# Design review: an antibody Fv against Pleistophoridae nucleoside diphosphate kinase

Target kinase: MIEKSLVLLKPDAIKRRLIGTIISRYEQKGLYIHRLKLLQPSYELVAEHYAEHKSKSFYKKMVEYLSSNTVVAMVVAGEDAVAAVRKLNGVTDPLNAELGSIRGDYGMCVGRNVVHGSESVEAGECEVRLWFGEDDGEVDVFDAQNIYEED

Starting Fv: VH: EVQLVESGGGVVQPGRSLRLSCAASGFTFSEYAMHWVRQAPGKGPEWVAVIFGYTGSTHSADSVKGRFTISRDNSFNTLYLQMNSLGPEDTAVYYCARALSPPWVPGGNGKLGFWGQGTLVTVSS VL: QSVLTQPPSVSGAPGQRVTISCTGSSSNIGESRYVHWYQQLPGRAPKLLIFDDNKRPSGVPDRFSGSKSGTSASLAITGLQTEDEAYYYCQSPDVSLFEIVFGGGTKVTVL

The predicted pose of the binder on its target:
């Protein structure tokens, strides 16, 4: 079953010029980049994205941070993509994240933890629609024709 | 065409409750953030609350927090505002408003592209 | 007091240019946050006039324009016409209040 995860590269990832490095981690795992855009998201989009955390003390700072800066939004797709992205990202606190994960390799604190990935398949479906609207395309999966010219 | 029609306003005594409704048509209701905005006589608009289309999450102005609840029923394309513990300061025309665009369009949900005609709430004894 | 400050009134003769200021603070109007403008004719609901600082919805004449600098925004009306006599409101998100905030409004009078 092809899953879709909403992945954000946060402003710290972009300012540290980690976009290509992070994308390659997902592709090297065997996942597909289904959609990708660079944007400064609106205050309202970020507020909706983090709405489950609106009572938390970090909420207002996080919304301001993401909406005041450029992010990369992606739909990362594949079998087990939600779990795979979460494993590749590492746990939320980068100092507790394993070496080899994105956060473990590049992050130093929770407020600058490099990436977001959808928490569940259901969250992924909601977040993909929130950030990209109606998703009407099939995932373009590997085909031998992309490597070899055949008659 | 986008249409928003508010109802449920009236004259109420302080401390009482009212529920406002907004019937929506001409668009895919579930995709858009919906807002309540009020305007006291002789004053500018005051934002009251928003409910997001996809998450269903809500935010309210501090002036109404704990007393007013925004909700929506996507099956009937209807937005609601439950107003409890009304006081004279809540006297206003209440407008239902739709965001200009869905959240994935740049510029976000906070620009109020379409407004209803408003419904008057008067709180007096 | 409104969070966003507008002059209470401006006036101009037909054909003239008028401008309406909207002054905010670092918690609302800024480079990364959009300002929107609304026109309200007497007895009517507000109508979106300018969005995202300087964009016009379909049907709004090009004599209306918006700009933003620092923590302030401005609405300009060129070629002022009698039907432009209305109240005009600016709007911005406010990240300290976590709300949408409006200006108190400016009445445009056509002489």
């Amino acid at each position: 079953m092809i899953e879709k995860s909403l992945v954000l590269l946060k402003p710290d990832a972009i300012k540290r010029r980690l976009i290509g490095t992070i994308i390659s981690r997902y592709e090297q795992k065997g996942l597909y980049i289904h959609r990708l855009k660079l944007l400064q998201p609106s205050y309202e989009l970020v507020a909706e994205h983090y709405a489950e955390h609106k009572s938390k003390s970090f909420y207002k700072k996080m919304v301001e941070y993401l909406s005041s800066n450029t992010v990369v939004a992606m739909v990362v797709a594949g079998e087990d993509a939600v779990a795979a992205v979460r494993k590749l990202n590492g746990v939320t606190d980068p100092l507790n994240a394993e070496l080899g994960s994105i956060r473990g390799d590049y992050g130093m604190c929770v407020g600058r933890n490099v990436v977001h990935g959808s928490e569940s398949v259901e969250a992924g479906e909601c977040e993909v629609r929130l950030w990209f609207g109606e998703d009407d395309g099939e995932v373009d999966v590997f085909d031998a024709q992309n490597i070899y010219e055949e008659d | 065409e986008v249409q928003l029609v508010e109802s449920g306003g009236g004259v109420v005594q302080p401390g009482r409750s009212l529920r406002l409704s907004c019937a929506a048509s001409g668009f895919t209701f579930s995709e858009y953030a919906m807002h309540w905005v009020r305007q006291a006589p002789g004053k500018g608009p005051e934002w009251v609350a928003v409910i997001f289309g996809y998450t269903g999450s809500t935010h309210s102005a501090d002036s109404v927090k704990g007393r007013f609840t925004i909700s929506r029923d996507n099956s009937f394309n209807t937005l609601y505002l439950q107003m409890n513990s009304l006081g004279p300061e809540d006297t206003a025309v209440y407008y239902c408003a739709r965001a200009l665009s869905p959240p994935w369009v740049p510029g976000g949900n906070g620009k109020l592209g379409f407004w209803g005609q408003g419904t008057l709430v008067t709180v007096s004894s | 007091q409104s969070v966003l400050t507008q002059p209470p009134s401006v006036s101009g003769a037909p054909g003239q240019r008028v401008t309406i200021s909207c002054t905010g603070s670092s918690s609302n109007i800024g480079e990364s946050r959009y300002v929107h403008w609304y026109q309200q004719l007497p007895g009517r609901a507000p109508k979106l006039l300018i969005f995202d600082d300087n964009k016009r919805p379909s049907g709004v004449p090009d004599r209306f324009s918006g700009s933003k600098s620092g923590t302030s925004a401005s609405l300009a009306i060129t070629g002022l016409q009698t039907e432009d006599e209305a109240y005009y409101y600016c709007q911005s998100p406010d990240v300290s209040l976590f709300e949408i905030v409006f200006g108190g409004g400016t009445k445009v009078t056509v002489l």

The site spans the target's helical residues from Tyr43 to Ser68, the loops around them, and a patch from Cys126 to Gly133. Antibody numbering is sequential along each chain. All structures and binding changes here are computed, not measured.

## CDR-H3 and CDR-L1

Provided heavy-chain N109G + light-chain S32V are present, the binder's hold is predicted to tighten. Val32 loses serine's hydrogen bond to target Ser68 but still rests against it and keeps a backbone hydrogen bond to target Gln40. Gly109, like the asparagine, only grazes the target, while neighbouring Gly110 gains a backbone hydrogen bond to target Glu44. Glycine may let the loop settle, though neither mutation is tested alone. This design becomes the current lead.

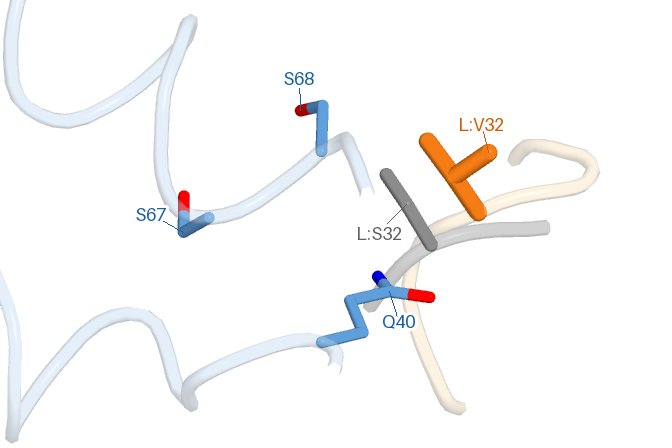
Light-chain S32V beside target Gln40, Ser67 and Ser68, with the old side chain gray, the new one orange and target residues blue. The close-ups each come from a single predicted structure, whose polar contacts are dashed; a bond that most other predictions lack is treated as absent in the text.

Heavy-chain G110S weakens predicted binding. Serine keeps the backbone bond to target Glu44 and adds side-chain hydrogen bonding and packing there, so the contacts do not explain the loss. The loop may need a shape that glycine adopts more easily. Gly110 stays.

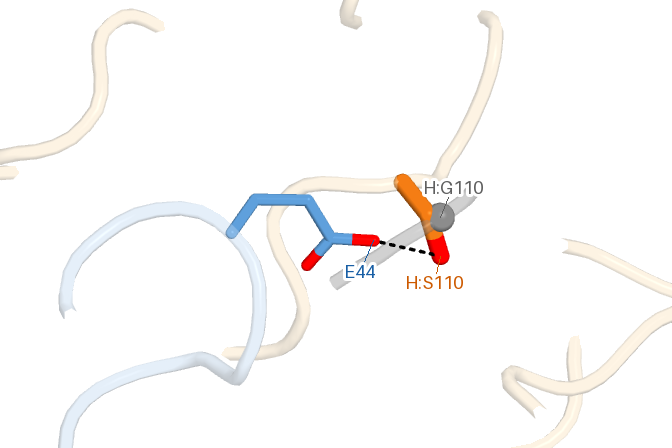
Heavy-chain G110S beside target Glu44.

## CDR-H2 and the interface margins

Heavy-chain F52Q + S57L merits a look because it severely impairs modelled binding. In the current lead, Phe52 lies against target Glu44, Ala47 and Glu48, while Ser57 skims target Ala51 and Lys54. The variant cannot be placed reliably and is dropped. Losing the ring's broad packing surface is a plausible cause, but the leucine may contribute.

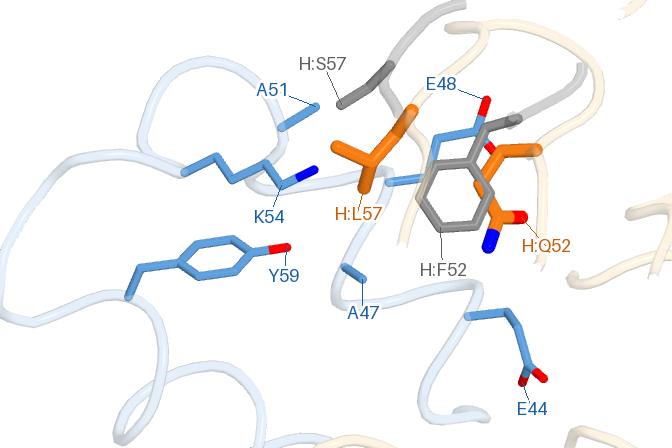
Heavy-chain F52Q + S57L with target Glu44, Ala47, Glu48, Ala51 and Lys54.

For heavy-chain G113D + light-chain Y34R, the prediction is much weaker binding than the current lead. Neither original residue touches the target consistently, and the variant has no dependable bound model, so contacts offer no explanation. The new charges might disturb the binder's own loops. Neither is kept.

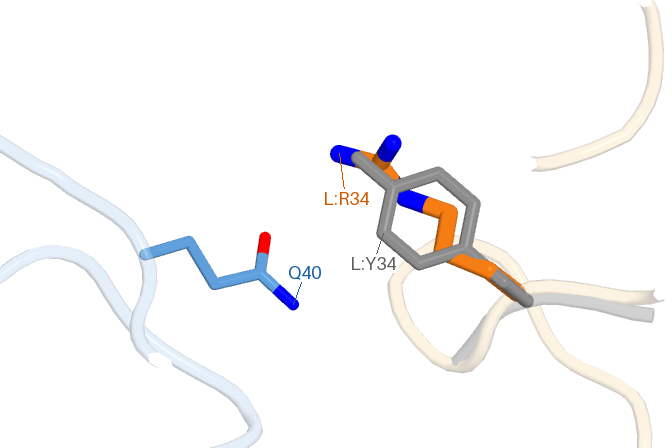
Light-chain Y34R near target Gln40.

## CDR-H3 and CDR-L3 around target Tyr43 to Leu45

With heavy-chain G109A + G110R present, the hold is expected to loosen sharply. The glycines run close to target Ser42 through Glu44, with Gly110 supplying the backbone bond. No trustworthy pose emerges for their replacements. Arginine might seem suited to a glutamate, but room or backbone freedom probably matters more here. Both glycines remain.

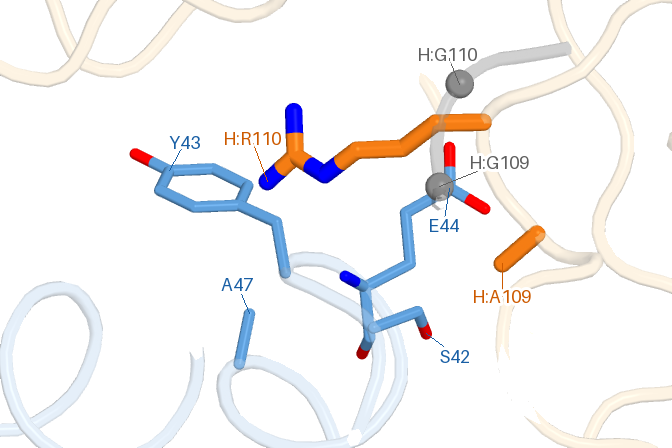
Heavy-chain G109A + G110R laid onto the earlier design's pose, with target Ser42, Tyr43, Glu44 and Ala47.

Heavy-chain P103I + G109N greatly weakens computed binding. Pro103 nestles against target Leu45 and Leu130, whereas the variant's contacts are uncertain. Asn109 is compatible with binding in the starting model, which casts suspicion on isoleucine: it is hydrophobic but lacks proline's backbone constraint. The effects are not separated, and the pair is discarded.

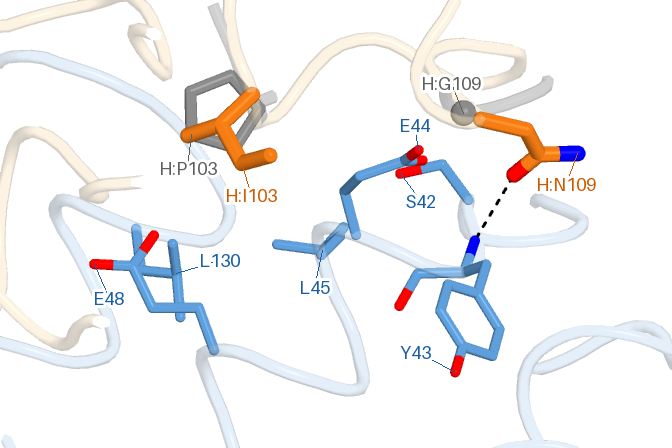
Heavy-chain P103I + G109N with target Ser42 through Leu45, Glu48 and Leu130.

Heavy-chain P103R + G110S is notable for a large predicted loss of binding. The proline's leucine contacts and the glycine's bond to target Glu44 give way to an unresolved interface. G110S alone is less damaging, suggesting an added cost from replacing a rigid, nonpolar residue with a long, charged one. The current lead stands.

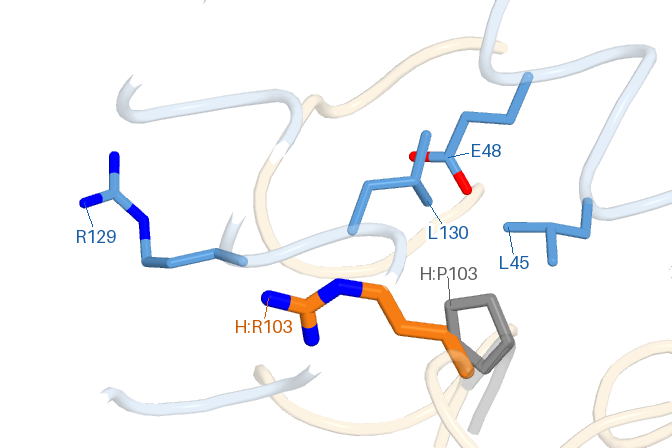
Heavy-chain P103R with target Leu45, Glu48, Arg129 and Leu130.

For heavy-chain G109Y + light-chain F98V, the computed verdict is binding far below the current lead. Phe98 lies against target Tyr43, Tyr59, Lys60 and Val63, and Gly109 brushes target Ser42 through Glu44. Valine may cover too little surface, or tyrosine may crowd the loop, but there is no credible pose to distinguish these explanations. Neither mutation carries forward.

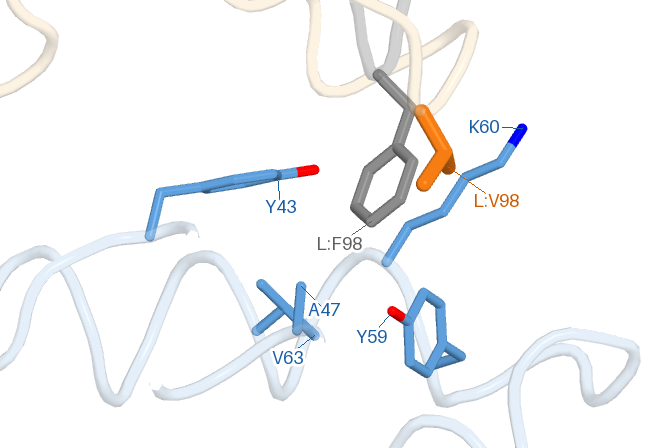
Light-chain F98V with target Tyr43, Ala47, Tyr59, Lys60 and Val63.

## Side chains facing target Leu130, Tyr43 and Glu44

Provided heavy-chain Y54F is present, the modelled hold tightens. Phenylalanine preserves the backbone bond to target Glu48 and the packing on target Leu130, and also meets target Arg129, as tyrosine does in the starting design. The hydroxyl has no evident target partner, so removing it may spare the cost of stripping away its water. This becomes the current lead.

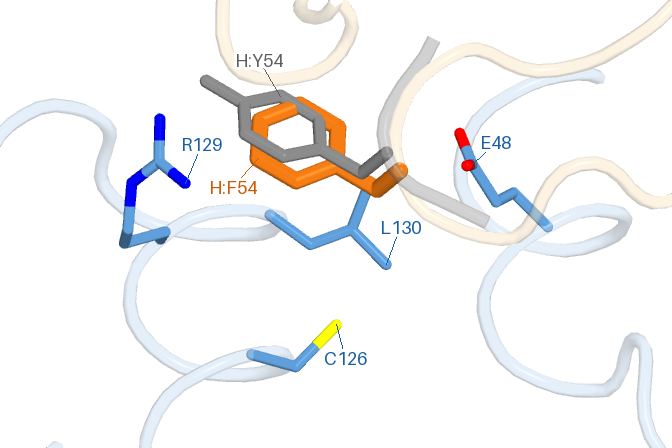
Heavy-chain Y54F with target Glu48, Cys126, Arg129 and Leu130.

Light-chain P93L + I100Y strengthens predicted binding. Neither old residue makes a persistent contact in the current lead. Now Leu93 presses against target Tyr43, and Tyr100 both touches and hydrogen-bonds to target Glu44. Longer reach may help at either position.

The surroundings shift too. Heavy-chain Trp104 reaches target Leu130, light-chain Arg33 forms a salt bridge with target Glu64, and light-chain Ser96 gains a backbone bond to target Lys60. Hydrogen bonds from heavy-chain His59 to target Tyr59 and light-chain Val32 to target Gln40 disappear, as does light-chain Val95's contact with target Glu64. Both mutations are kept.

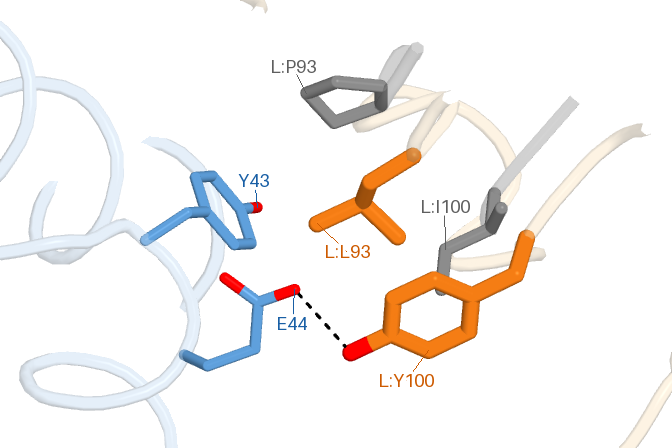
Light-chain P93L + I100Y beside target Tyr43 and Glu44.

## Charged residues around the site

Heavy-chain E31W is of interest because it leaves predicted binding about the same. Glutamate sits near the like-charged target Glu134, and tryptophan replaces that pairing with packing. The apparent relief brings no clear benefit, perhaps because solvent already screens the charges. Glu31 stays.

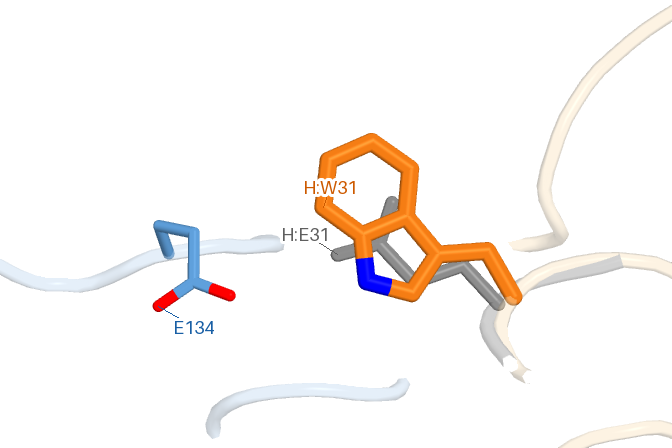
Heavy-chain E31W beside target Glu134.

For heavy-chain S57D + light-chain L93I, the prediction is weaker binding than the current lead. Asp57 turns a glancing approach to target Ala51 and Lys54 into packing, with a salt bridge to the lysine. Ile93 still meets target Tyr43, and light-chain Phe98 gains contact with target Lys60. These contacts do not account for the loss. Desolvating aspartate or accommodating isoleucine's branching may be costly, and both are set aside.

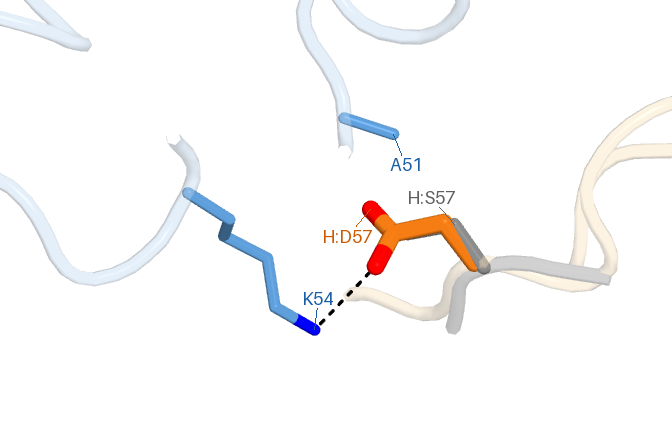
Heavy-chain S57D beside target Ala51 and Lys54.

With heavy-chain K111A + light-chain S96D in place, the hold is expected to tighten. Position 111 has no stable target contact before or after, and Asp96 keeps serine's backbone bond to target Lys60. With contacts unchanged, the gain could reflect longer-range attraction to that lysine or an effect of alanine on its loop. The pair joins the current lead.

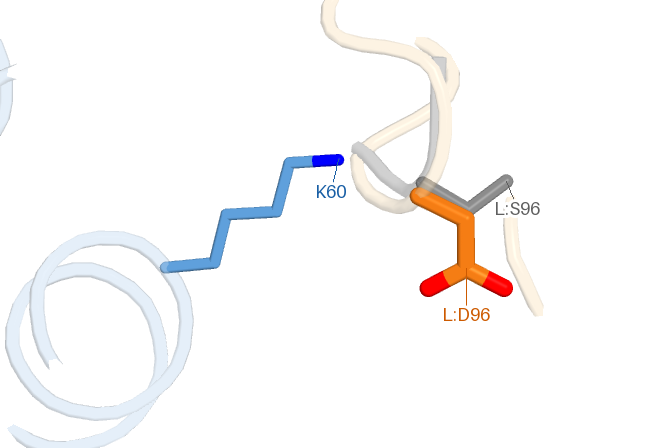
Light-chain S96D beside target Lys60.

Heavy-chain F52D drastically weakens modelled binding. Phenylalanine spans target Glu44, Ala47 and Glu48, while the aspartate variant finds no convincing placement. Charge repulsion is plausible, but the earlier design containing neutral Gln52 also fares badly, making lost ring packing a likely common factor. Phe52 is retained.

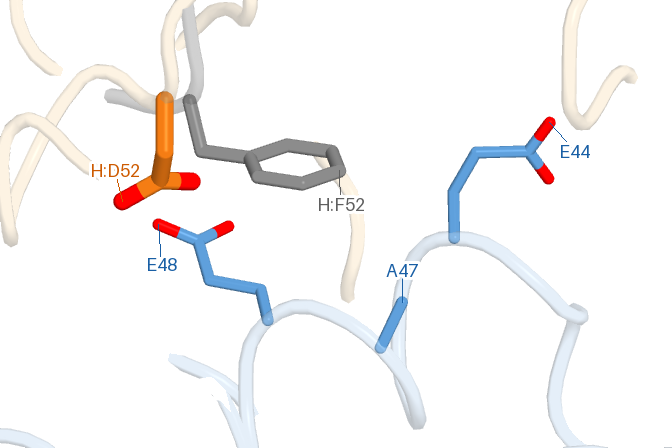
Heavy-chain F52D laid onto the earlier design's pose, with target Glu44, Ala47 and Glu48.

## The whole interface

The best design carries heavy-chain Y54F + N109G + K111A and light-chain S32V + P93L + S96D + I100Y. It is predicted to bind far better than the start, with a confidently modelled interface.

Final Fv: VH: EVQLVESGGGVVQPGRSLRLSCAASGFTFSEYAMHWVRQAPGKGPEWVAVIFGFTGSTHSADSVKGRFTISRDNSFNTLYLQMNSLGPEDTAVYYCARALSPPWVPGGGGALGFWGQGTLVTVSS VL: QSVLTQPPSVSGAPGQRVTISCTGSSSNIGEVRYVHWYQQLPGRAPKLLIFDDNKRPSGVPDRFSGSKSGTSASLAITGLQTEDEAYYYCQSLDVDLFEYVFGGGTKVTVL

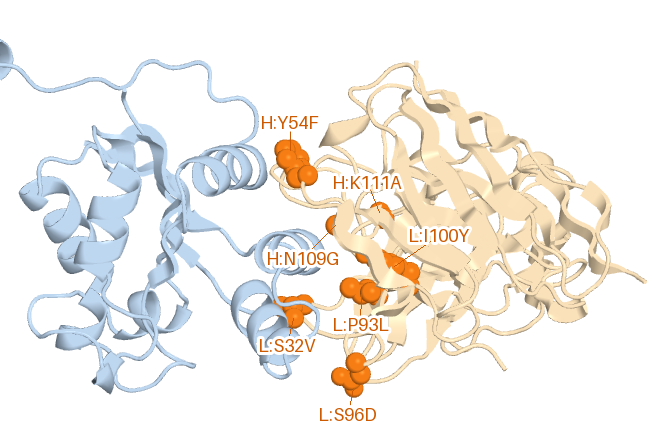
The final complex, with the target pale blue, the binder pale orange and side chains that differ from the start as orange spheres.

On the heavy chain, the predictions favor nonpolar rings: Phe52 across target Glu44, Ala47 and Glu48, Phe54 against target Cys126, Arg129 and Leu130, Pro103 on target Leu45 and Leu130, and Trp104 along target Leu130 to Gly133. Heavy-chain Thr55 hydrogen-bonds to target Glu48, although it and Trp104 are never varied. Glycine is preferred at heavy-chain 110, whose backbone binds target Glu44, and probably at 109.

On the light chain, they favor hydrophobic Leu93, Val95 and Phe98 around target Tyr43, a hydrogen-bonding Tyr100 at target Glu44, and Arg33 and Asp96 facing target Glu64 and Lys60, respectively. This evidence comes from paired mutations and modelled contacts.

The predictions argue against removing the ring at heavy-chain 52 and, less directly, against replacing heavy-chain Pro103, shrinking light-chain Phe98 or adding bulk to the glycine pair. An extra hydrogen bond or salt bridge is not enough to justify a mutation here, since each also appears in a design predicted to bind less well.